An arginine in a loop of the YunC family protein from Methanogenium marked the site where this nanobody (VHH) sat, flanked by glycines and close to two helices.

Target sequence: MTDEKITIGGEEFVCSIIPAGPVNIVFAANDSGLVGCGAIDVTALAGFGYAAARIRPPDGHTSVATADDLMRGIIKEANPIAEEKGVRVGMTGEEALALLG

Starting nanobody: QVQLQESGGGLVQPGGSLRLSCSASGSGLIIVHNGWYRQALGKQRELVANIFSEDSTYYIDSVKGRFTISRDNAKNMVYLQMNSLKPEDTAVYFCNAFLRGRTKRREFYDYWGQGTQVTVSS

Every structure and outcome here was a model's prediction, not a laboratory measurement. Numbering runs sequentially along each chain, without an antibody scheme.

At the start, the binder's H33 (CDR1) lay against that arginine, target R88, and hydrogen-bonded to the target's G86 backbone. Binder F52 and Y58 (CDR2) covered target R88 through M91, while F98 and F108 (CDR3) met target K85. Each step modified the best design so far.

## Step 1: F98Q

With F98Q in CDR3, computed binding went down sharply. The phenylalanine had rested on target K85 and G86, and the glutamine variant could not be placed reliably. A flat ring probably suited the lysine's aliphatic stem and the exposed glycine backbone better than a flexible amide did.

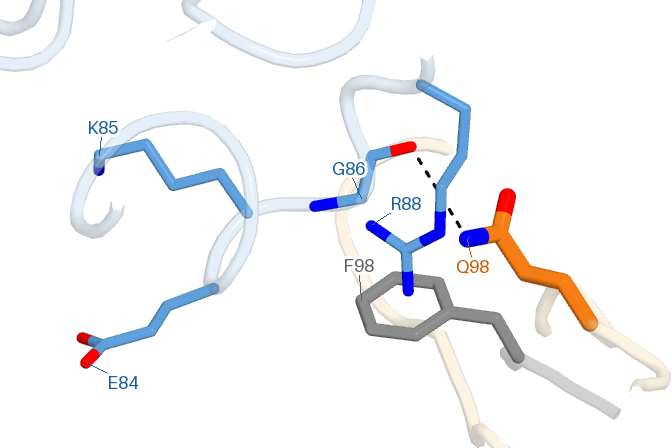
F98Q near target K85, G86 and R88, with the old side chain gray, the new one orange and target residues blue. Each close-up shows one of several predicted models, with close polar atoms joined by dashes; the text goes by what most predictions agree on, which may be fewer bonds.

## Step 2: G101S and F108G

The CDR3 pair G101S and F108G came out ahead in the prediction and was kept. Binder position 101 made no lasting contact either way, and G108 only grazed target E84 where the ring had leaned on K85. Binder R100 gained contacts with target A98 and L99, and S56 with E95, while R106 lost a backbone hydrogen bond. The loop may have settled differently, but neither substitution could be credited alone.

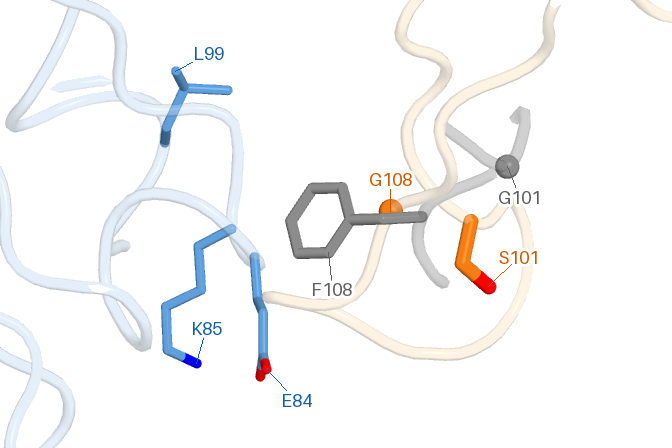
F108G and G101S with target E84, K85 and L99.

## Step 3: R105K

R105K in CDR3 left computed binding essentially unchanged and was not adopted. Both side chains formed a salt bridge with target E11, suggesting that either positive group could serve.

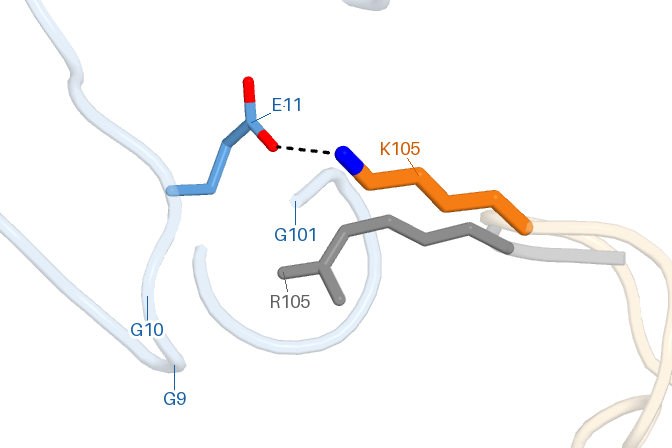
R105K beside target G9, G10 and E11.

## Step 4: E54A

E54A in CDR2 made no real difference to predicted affinity, so the glutamate stayed. Alanine removed a negative charge near target E95 and preserved the binder's backbone hydrogen bond to it. The repulsion had apparently cost little.

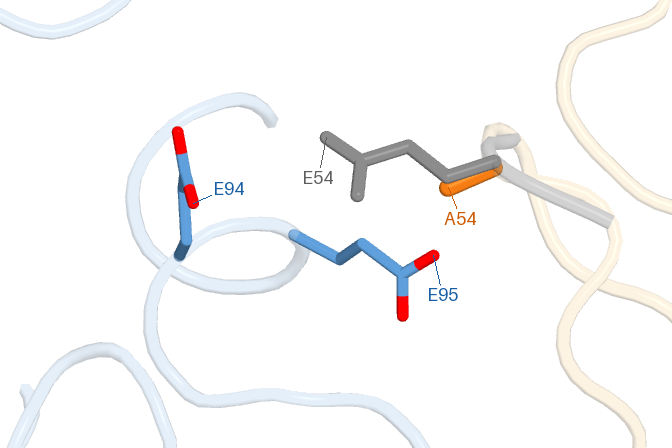
E54A beside target E94 and E95.

## Step 5: D110T

D110T in CDR3 was predicted to stabilize the complex and was carried forward. A salt bridge with target R88 became a hydrogen bond. Binder L47, in the framework, and N50 gained contacts with target V89, while S56 and R100 lost hydrogen bonds. The neutral threonine may have let the binder sit better against the loop, outweighing the lost charge pair.

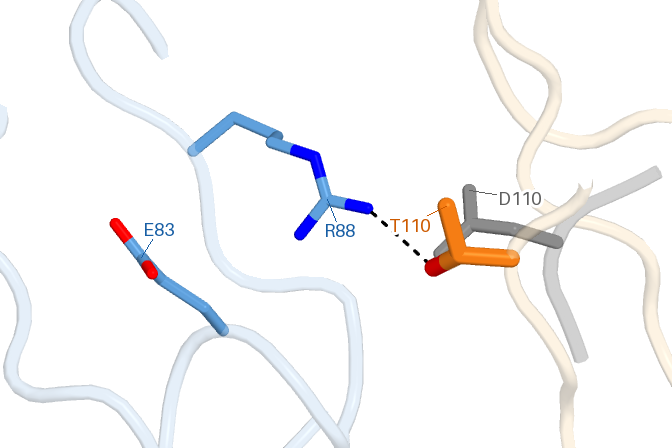
D110T with target E83 and R88.

## Step 6: F98S and R106L

Together, F98S and R106L in CDR3 were expected to reduce affinity greatly, and no dependable binding mode emerged. Serine removed the ring from target K85 and G86. Leucine could not reproduce the arginine's salt bridge to target E11 or its hydrogen bond to the target's G101 backbone. Given step 1, losing the ring might have sufficed.

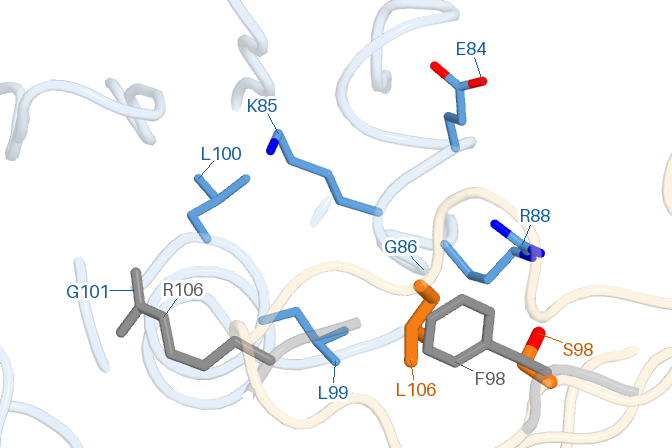
R106L and F98S laid onto the earlier pose, with target E11's neighbors omitted and target K85, G86, L99 and G101 drawn.

## Step 7: Y58R and G108R

The variant with Y58R in CDR2 and G108R in CDR3 came out behind in the prediction. R58 hydrogen-bonded to the target's V89 backbone but no longer covered G90, and R108 reached the backbones of target K85 and L99. Binder L47 and N50 lost their hold on V89. The new hydrogen bonds, including others elsewhere, seemingly did not repay that looser fit, though the two arginines' effects could not be separated.

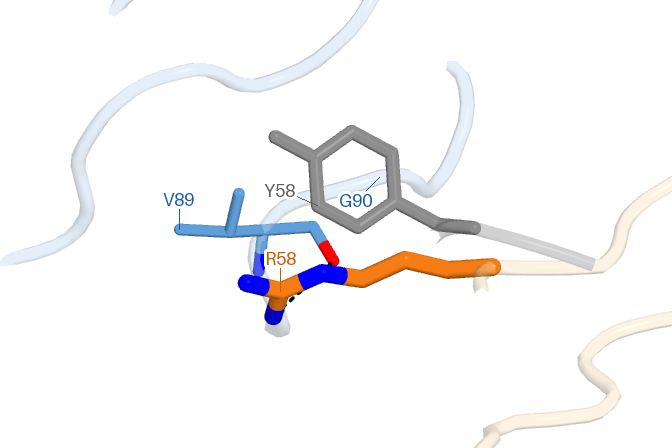
Y58R against target V89 and G90.

## Step 8: F52G and Y58L

Computed binding fell steeply with F52G and Y58L, leaving the binder's position uncertain. These CDR2 rings had covered target R88, V89, G90 and M91. A glycine such as G90 leaves its backbone open to a flat side chain, and removing both rings probably gave up that close fit.

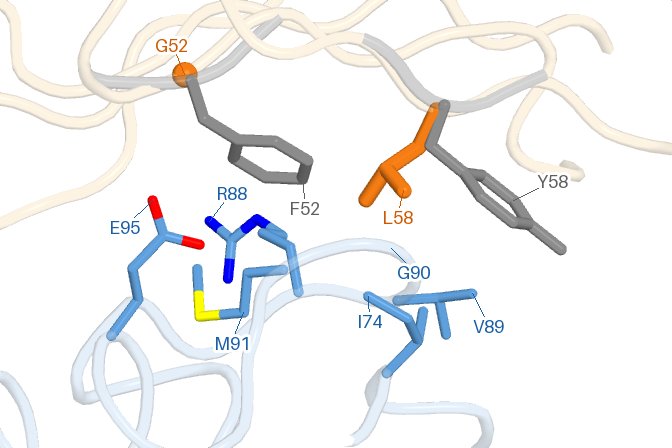
Y58L and F52G laid onto the earlier pose, with target R88 through M91.

## Step 9: N50I

N50I in CDR2 was predicted to destabilize the complex severely. Asparagine had hydrogen-bonded to the target's V89 backbone, whereas the isoleucine variant found no convincing placement. A branched, nonpolar side chain may have crowded that polar backbone.

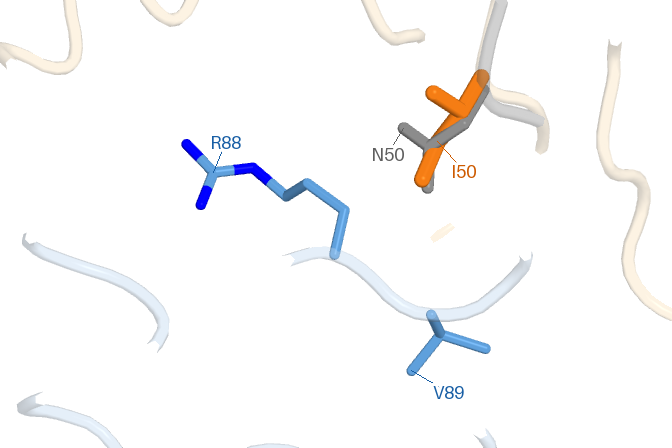
N50I laid onto the earlier pose, beside target R88 and V89.

## Step 10: F52H and F98L

The design carrying F52H and F98L was expected to be a much weaker binder, and its complex could not be modelled with confidence. Histidine offered a smaller, more polar ring to target R88, G90 and M91, while leucine offered no flat face to K85 and G86. Either mismatch could have been responsible.

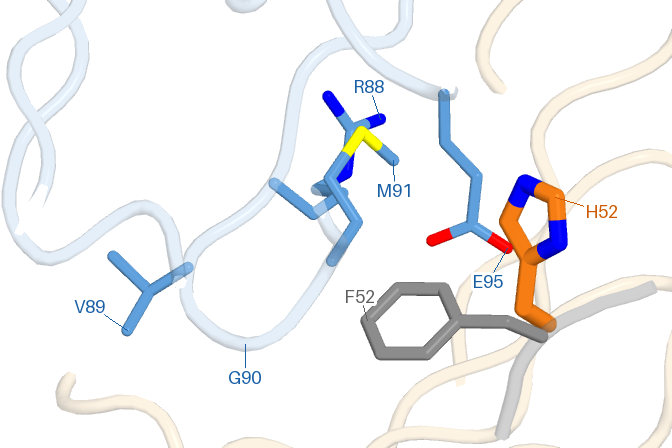
F52H laid onto the earlier pose, with target R88, G90 and M91.

## Step 11: S56G and R100Y

S56G in CDR2 with R100Y in CDR3 finished about level in the prediction and was set aside. Glycine gave up a faint contact with target E95. Tyrosine brushed target L99, much as arginine had brushed A98 and L99. Neither original side chain seemed to be contributing much by then.

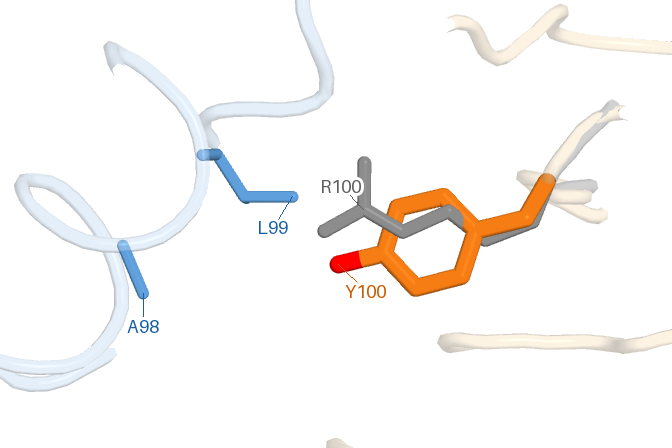
R100Y near target A98 and L99.

## Step 12: N50S

Computed binding held steady with N50S, and asparagine was retained. The hydrogen bond to target V89 disappeared, as did binder L47's contact there. That bond therefore looked dispensable, suggesting that isoleucine's bulk or nonpolar character had been the trouble in step 9.

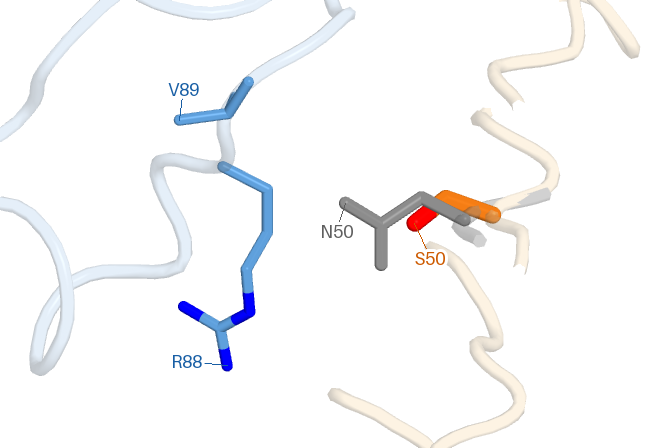
N50S beside target R88 and V89.

## Step 13: S56R and Y58F

S56R and Y58F in CDR2 were expected to enhance affinity, and both were kept. Where serine had hardly reached target E95, the binder's new arginine formed a salt bridge with it and hydrogen-bonded to the G90 backbone. F58 covered target V89 and G90 without needing the hydroxyl. Binder S53 also engaged E95, and H33 reached M91. The arginine was the likelier contributor, but it was not tested alone.

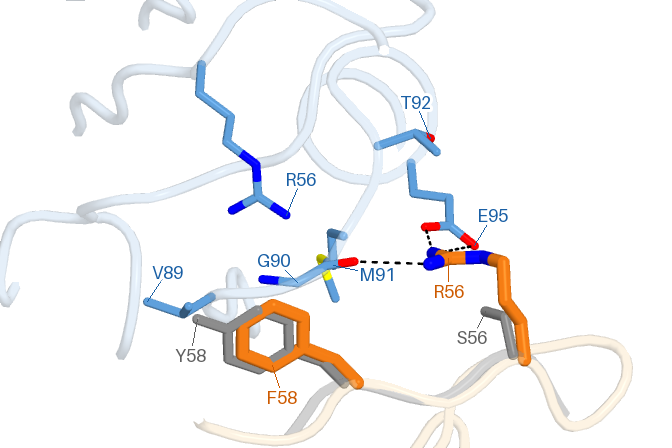
Y58F and S56R with target V89, G90, M91 and E95.

## Step 14: N96P

N96P in CDR3 came out far behind in the prediction. Asparagine had only skimmed target R88, yet with proline, binder H33 lost its contacts with target G86, R88 and M91. Binder T110 picked up hydrogen bonds to the E83 and E84 backbones, and F98 met L99. Proline, which restricts the backbone and lacks an amide hydrogen, probably distorted the base of CDR3 and shifted the interface.

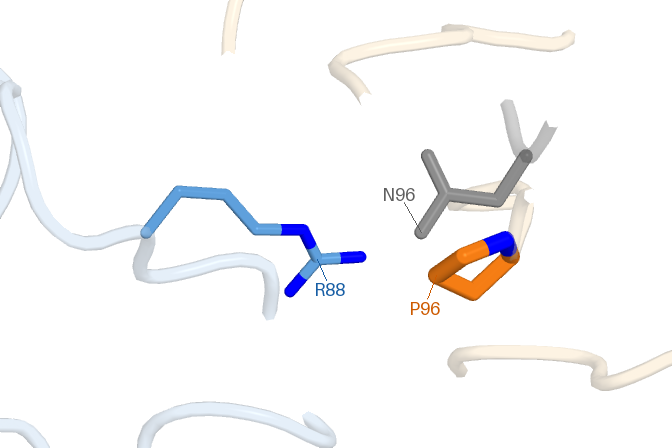
N96P near target R88.

## Step 15: F52A and R105E

Combining F52A in CDR2 with R105E in CDR3 sent computed binding far down, with no trustworthy docking arrangement. Alanine was too short to replace the ring on target R88, G90 and M91. Glutamate put a negative charge where arginine had paired with target E11 and hydrogen-bonded to the G9 backbone. Both changes plausibly contributed.

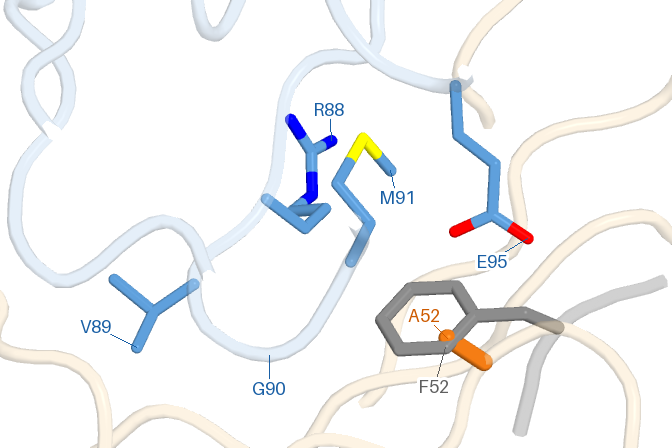
F52A with target R88, G90 and M91.

## Step 16: N50K and F98W

N50K with F98W was predicted to destabilize the complex greatly, and the binder's placement was left unresolved. Lysine brought a long, positive side chain to the target's V89 backbone, near R88. Tryptophan brought a larger ring to K85 and G86. Crowding or charge repulsion might explain the result, but neither substitution was isolated.

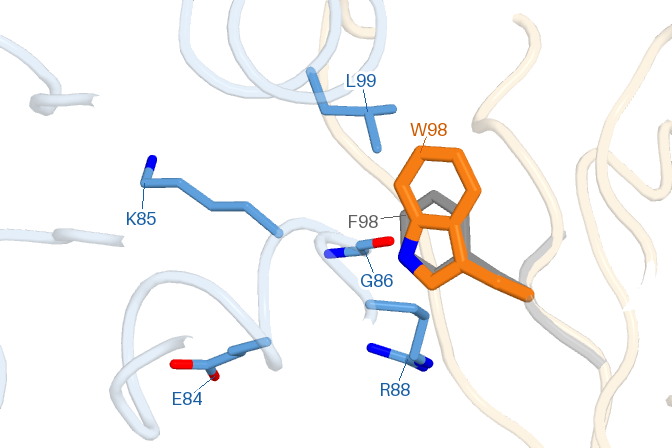
F98W laid onto the earlier pose, with target K85, G86 and R88.

## What the target wanted

The best design overall came from step 13 and carried S56R, Y58F, G101S, F108G and D110T. It came out far ahead of the start in the prediction, with a confidently modelled interface.

Final nanobody: QVQLQESGGGLVQPGGSLRLSCSASGSGLIIVHNGWYRQALGKQRELVANIFSEDRTFYIDSVKGRFTISRDNAKNMVYLQMNSLKPEDTAVYFCNAFLRSRTKRREGYTYWGQGTQVTVSS

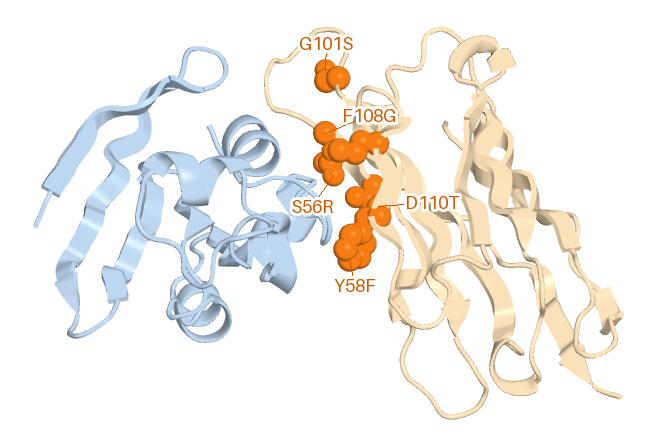
The final complex, with the target pale blue, the binder pale orange and side chains that differ from the start as orange spheres.

The predictions favored flat rings along the target's K85 to M91 stretch: binder F98 on K85 and G86, F52 on R88, G90 and M91, and phenylalanine or tyrosine at 58 on V89 and G90, with H33 bonded to the G86 backbone. Every variant that replaced F52 or F98 fared far worse, although only F98Q tested such a change alone.

Around that core, they favored positive side chains facing the target's glutamates, with arginine at binder 56 for E95 and arginine or lysine at 105 for E11. Opposite target R88, threonine at 110 was preferred to aspartate, and position 50 suited a small polar residue. Binder positions 54 and 100 appeared tolerant. The predictions argued against losing the central rings, putting bulky side chains at 50, and placing proline at 96.